Substitutions at the interface between a nanobody and a TusA family protein

The starting design was a nanobody (VHH) modelled with all three of its binding loops against a bacterial sulfurtransferase of the TusA family. All structures and binding effects described here were computed, and none was measured in a laboratory.

Target sequence: MESVEIKARGIDNGKFPIVLTKRIVEILREPEMSIEVKAGQITEDVCLLLDSIGYVVTAKKPMDGWMMLKAVKAKRQ

Starting nanobody sequence: DVQLVESGGGLVQAGGSLGLSCAASGTIDIVIMAGWYRQAPGKQREMVATSLIGEPPYYADSAKGRFTISRDNAKNTVYLQMNSLKPEDTAVYYCNYFILTPKKSVDEYWGQGTQVTVSS

Structure prediction before any mutation:
Amino acid sequence: MESVEIKARGIDNGKFPIVLTKRIVEILREPEMSIEVKAGQITEDVCLLLDSIGYVVTAKKPMDGWMMLKAVKAKRQ
Amino acid sequence: DVQLVESGGGLVQAGGSLGLSCAASGTIDIVIMAGWYRQAPGKQREMVATSLIGEPPYYADSAKGRFTISRDNAKNTVYLQMNSLKPEDTAVYYCNYFILTPKKSVDEYWGQGTQVTVSS
């Protein structure tokens, strides 16, 4: 299954990972995605965004200072 | 693959102006975010200006009111107009892109840097 990979773990500005993720979903509408973001509040804000646009976070894998998130589009959206 | 080519750097007197450009070429689906960073010797690289698709431009406090970022999406080129230049603006300026590629990945790319020197 094809997915989009968003490599945003190096972005320090707290709003850029959220807006970047939203724009990519609007462009691609892929059924799966993986997202690399800094650990902390940014991770939670990205998870809230994903829920608001119809994706379910299926994995949160902690790394050294950043998180790997996996999300899938909710059925019958 | 993607290559970035910066141009427009050089030597300028304090109070002067300089325009930078950065053209991206190669396999590009969409430029999602593009911006300019700078690094003076012995200092950390700092953001100067950033353009994110669908958003107003973002500027560092040191650049507000003097620098203007703009994009030509048809040419995959980002520009930085620098006015009222000061000696403390002396640095190597780097363009930075986040590009959606056909393999469904949003990857980060950096230019090689262009020297800007502002003499007093």

Residues are numbered sequentially along each chain, without an antibody numbering scheme. The binder's CDR1 and CDR2 faced a helical surface, where M33 and T50 lay against target F16, L52 against target V19, and I53 and E55 engaged target R23. In CDR3, K104 and V106 made backbone hydrogen bonds to E5 in a target strand, while F98, L100 and V106 met target I11, L28 and I24, respectively. Salt bridges joined binder K104 to target E30 and binder D107 to target K7. Each variant was made from, and compared with, the best design so far, called the reference.

After I32L and E55D, predicted binding was far better than that of the starting design. In CDR1, I32 had only grazed target L20, I24 and I27, whereas leucine settled against L20 and I24. In CDR2, the shorter aspartate kept the salt bridge to target R23. A closer fit to the hydrophobic helix face was the likelier source of the gain, although the substitutions were not tested separately. This variant became the reference.

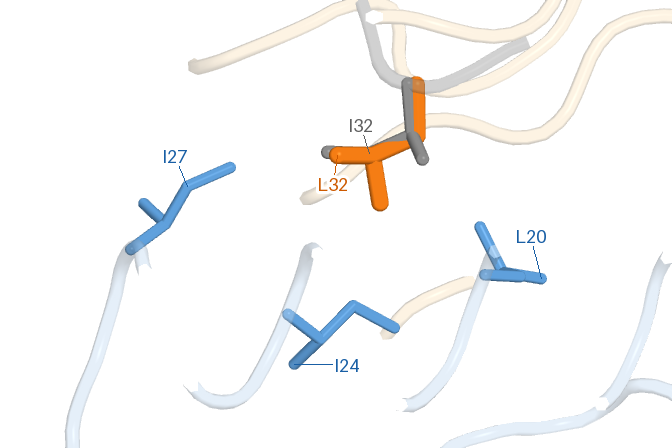
I32L beside target L20, I24 and I27, with the old side chain in gray, the new one in orange and target residues in blue. Throughout, dashed lines are the polar contacts of just the one model drawn; the text counts only contacts that most of the models share.

For D55W with K104N, computed binding was far lower, and the binder could not be placed reliably on the target. In the reference, D55 had paired with target R23, and K104 with target E2 and E30. Removing charges that complemented the target in both loops may have been responsible, but neither substitution could be singled out.

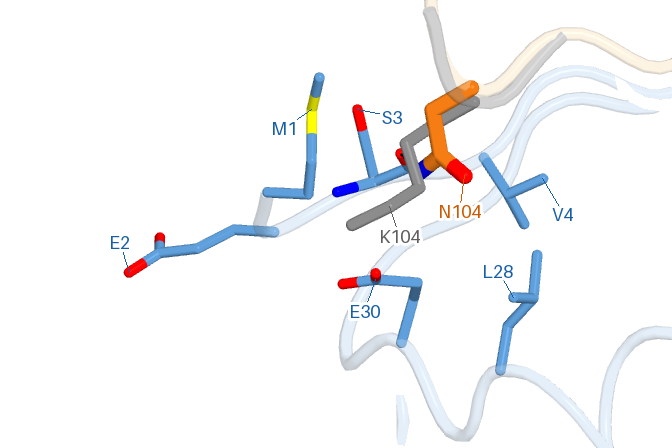
K104N with target E2, V4, L28 and E30.

One would expect the D107E variant to bind about as tightly as the reference. The longer acid still formed a salt bridge with target K7. Elsewhere, new contacts included a salt bridge from binder R45 to target D12, while binder I30 left target I27. These shifts brought no net advantage, and D107 was retained.

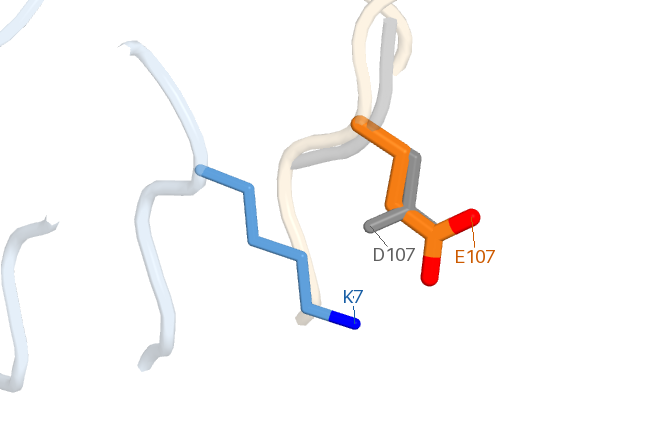
D107E beside target K7.

With T50I and G54R in CDR2, the prediction was weakened binding. Isoleucine lay against target F16 as threonine had. Arginine, replacing a glycine that scarcely reached target R23, rested on that residue and formed a salt bridge with target E26. The added contacts did not explain the loss; possible costs were the removal of a flexible glycine or the closeness of two positive side chains. Neither substitution was kept.

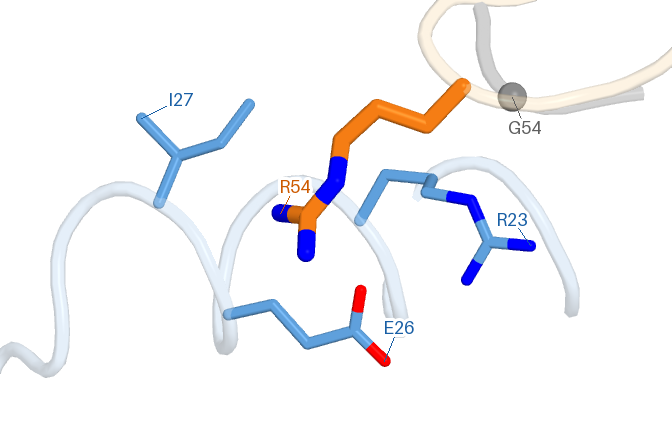
G54R with target R23, E26 and I27.

Where T50S and F98N were made, modelled affinity fell sharply. Serine lost the steady contact of T50 with target F16. In CDR3, asparagine exchanged the ring's contact with target I11 for one with F16 and a hydrogen bond to the K7 backbone. Binder E108 gained contacts, but binder Y58 left target F16, I30 left target I27, and I53 lost its hydrogen bond to target R23. This suggested a looser hold on the helix, and the reference stood.

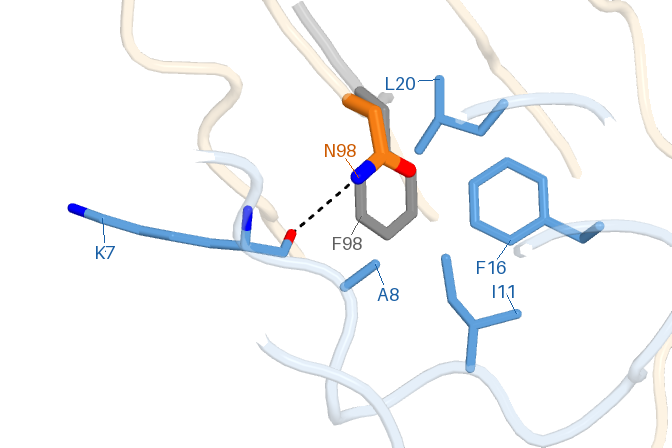
F98N among target K7, A8, I11, F16 and L20.

The variant carrying L32V and L100K was predicted to bind less tightly than the reference. The smaller valine touched target I27 in place of L20 and I24. Lysine still reached target L28, but brought a charge to a hydrophobic neighbour. Although binder L52 and F98 gained contacts, binder K104 lost its backbone hydrogen bond to target E5. Either substitution could have contributed, and both were discarded.

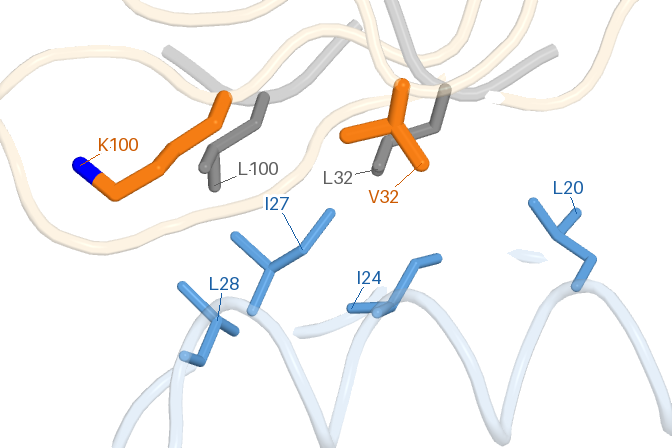
L32V and L100K with target L20, I24, I27 and L28.

After M33L and V106E, predicted binding was far worse, and no dependable arrangement of the complex emerged. Binder M33 had touched target I11 and F16. Binder V106 had hydrogen-bonded through its backbone to target E5 and K7, with its side chain against I6 and I24. A carboxylate would probably be costly in that nonpolar setting, though M33L may also have mattered.

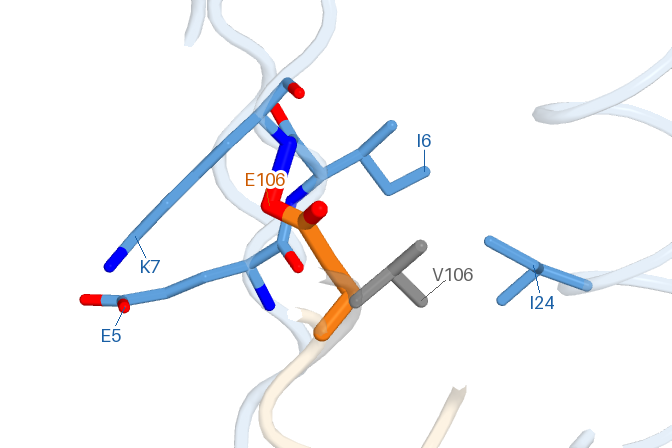
V106E with target E5, I6, K7 and I24.

For F98S, computed binding held steady. Serine touched target L20 in place of I11, and binder E108 gained a contact with target A8 and hydrogen bonds to the backbone of R9 and G10, perhaps compensating for the missing ring. Loss of that ring alone was therefore an unlikely explanation for the earlier result with T50S and F98N. The reference kept F98.

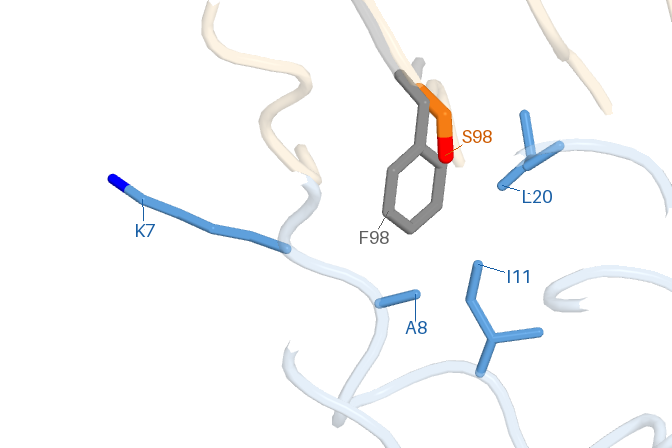
F98S among target K7, A8, I11 and L20.

One would expect the variant with D55F and V106Q to bind far more weakly, and its position on the target was uncertain. Phenylalanine removed the acid that had paired with target R23, while glutamine put a longer, polar side chain where valine had met target I6 and I24. Both changes resembled earlier unfavourable ones, but their effects again could not be separated.

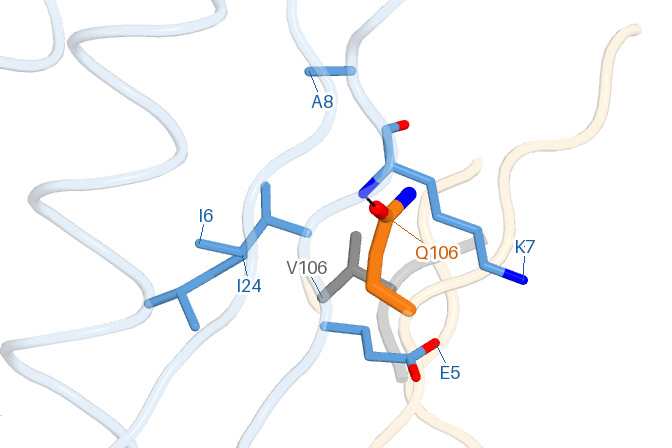
V106Q with target E5, I6, K7, A8 and I24.

With M33I and L52I, the prediction was essentially unchanged binding. Binder residue 33 moved from target I11 and F16 to L20, while residue 52 kept target V19 and added F16. This surface apparently accepted more than one arrangement of aliphatic side chains. The variant was not adopted.

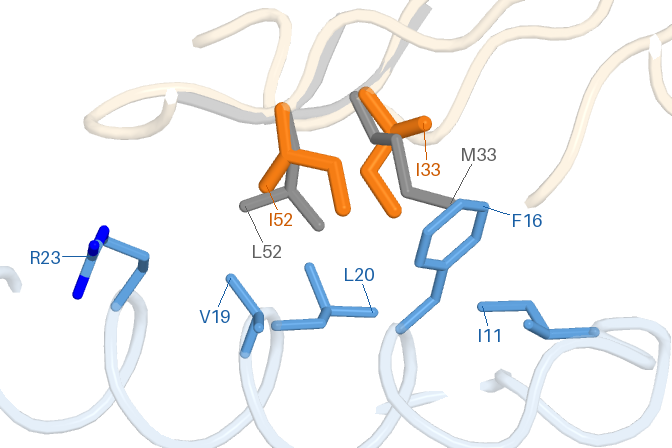
L52I and M33I with target I11, F16, V19, L20 and R23.

Where S105V was made in CDR3, modelled affinity climbed. Serine had only brushed target E5 and K7, whereas valine rested against K7. The hydrocarbon stem of lysine offers a surface for nonpolar contact, and valine also favours the extended backbone needed for pairing with a strand. Either property could explain the gain from this single substitution, and the variant became the reference.

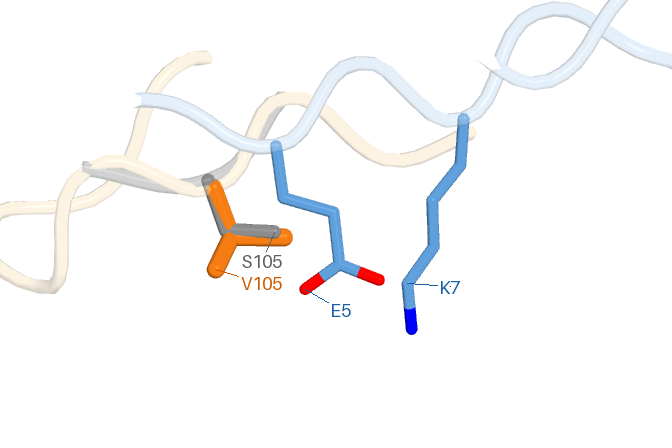
S105V beside target E5 and K7.

The variant carrying L52I and D107E was predicted to bind about as tightly as this new reference. Isoleucine covered target F16 and V19, as leucine did in this background. Glutamate lost the salt bridge to target K7 and hardly touched it, while binder V105 gained contact with target E5. The bridge thus appeared dispensable, and the reference stayed as it was.

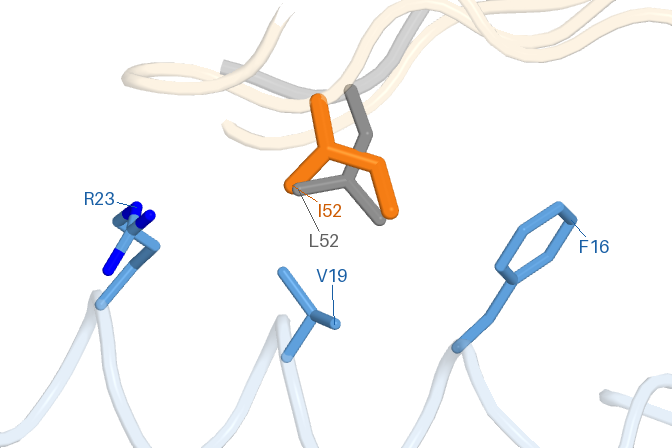
L52I with target F16, V19 and R23.

After D107W, predicted binding was far worse than that of the reference. Tryptophan lay against target K7 without the aspartate's salt bridge, and binder V105 again reached target E5. Since the preceding variant had lost the same bridge at no evident cost, the contacts did not account for the drop. The bulky ring, or the absence of a negative charge nearby, may have been responsible.

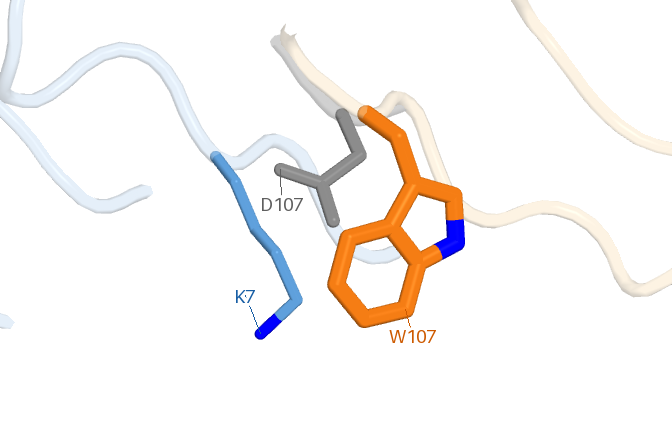
D107W beside target K7.

For L32K with G54D, computed binding was far lower. Lysine touched target R23, I24 and I27, but gave up leucine's contact with L20 and placed a positive charge near R23. Aspartate formed a salt bridge with that arginine, while binder I53 lost its backbone hydrogen bond to it. Other binder side chains moved onto target L20, and the bridge to target K7 was lost. A charge on the hydrophobic helix face was a plausible cause, as was disturbance of CDR2.

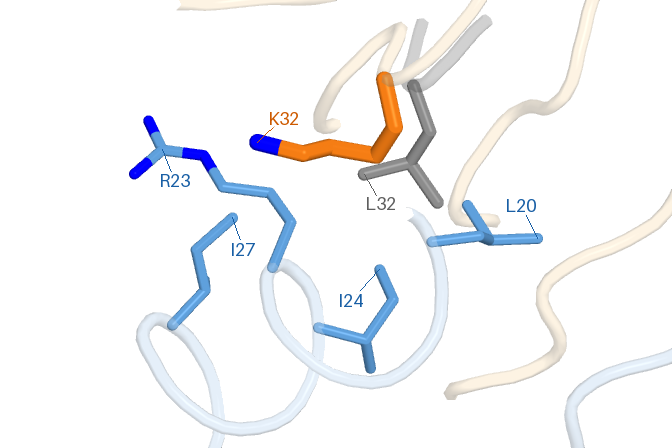
L32K with target L20, R23, I24 and I27.

One would expect the variant with L52I and V106A to bind more tightly than the reference. Isoleucine retained target F16 and V19. Alanine kept the backbone hydrogen bonds to target E5 and K7 but gave up valine's contacts with I6 and I24. Binder F98 now reached target I6 and K7, and binder M33 shifted from target I11 to L20, while L32 left target L20 and D107 lost its salt bridge. Because L52I had appeared in two neutral variants, the smaller alanine may have allowed this repacking, though it was never tested alone. Both substitutions entered the reference.

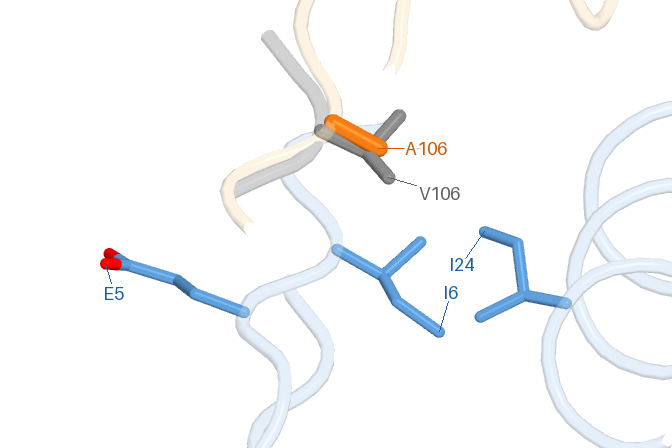
V106A with target E5, I6 and I24.

With I52L and A106D, the prediction was greatly weakened binding, with no trustworthy placement of the binder. Leucine at position 52 had served against target V19 in earlier references, so suspicion fell on the aspartate. As with glutamate and glutamine at position 106, a polar group facing target I6 and I24 probably disfavoured the backbone pairing with E5 and K7.

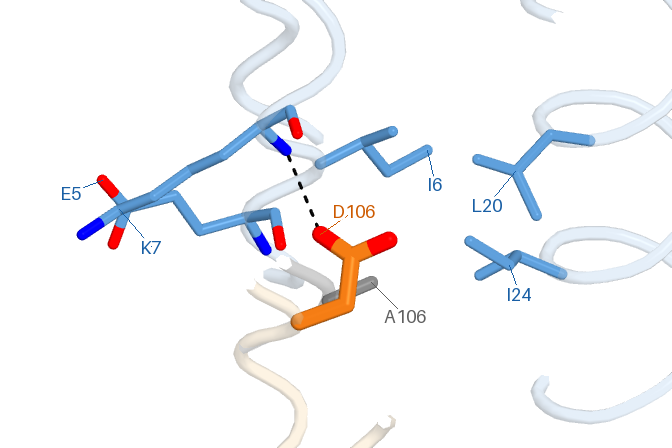
A106D with target E5, I6, K7, L20 and I24.

Where D55N was made, modelled affinity was preserved. The salt bridge to target R23 became a hydrogen bond, suggesting that a neutral polar partner of similar size was sufficient. The reference kept D55.

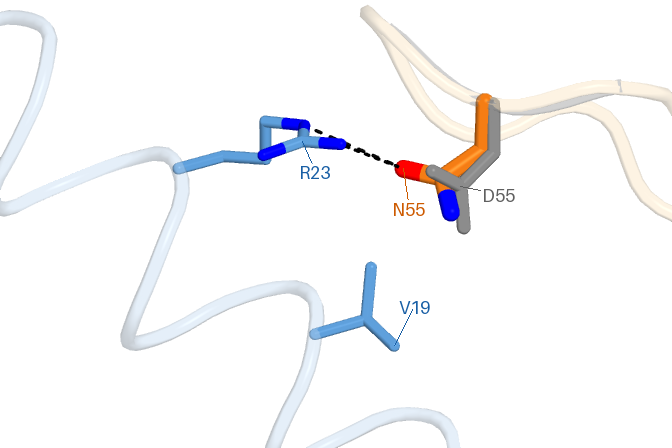
D55N beside target V19 and R23.

The best design overall carried I32L, L52I, E55D, S105V and V106A. It was predicted to bind far better than the starting design, and its interface was modelled with confidence.

Final nanobody sequence: DVQLVESGGGLVQAGGSLGLSCAASGTIDIVLMAGWYRQAPGKQREMVATSIIGDPPYYADSAKGRFTISRDNAKNTVYLQMNSLKPEDTAVYYCNYFILTPKKVADEYWGQGTQVTVSS

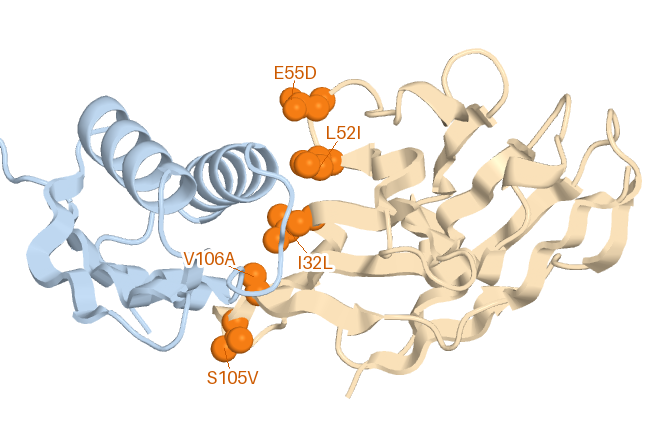
The final complex, with the target in pale blue, the binder in pale orange and side chains that differ from the start as orange spheres.

Taken together, the predictions favoured a binder that paired its CDR3 backbone with the target strand at E5 and K7 while covering the helix with nonpolar side chains. Along the strand, they favoured valine at binder position 105, against target K7, and a small nonpolar residue at 106, with alanine in the best design. K104 was retained opposite target E30. On the helix, they favoured leucine at binder position 32 against target I24 and accepted alternative aliphatic residues at 33 and 52, around target F16, V19 and L20. Binder T50, G54 and L100 were best left alone, although each was changed only alongside another residue. A short acid or amide at binder position 55 suited target R23, either acid served at 107, and position 98 tolerated serine as well as phenylalanine.

The changes to avoid were tryptophan at binder position 107 and, on the less direct evidence of paired substitutions, acids or glutamine at 106, lysine or valine at 32, aromatic rings at 55, and asparagine at 98 or 104. Added salt bridges did not bring better predicted binding; the gains came with changes in nonpolar fit around an intact backbone pairing.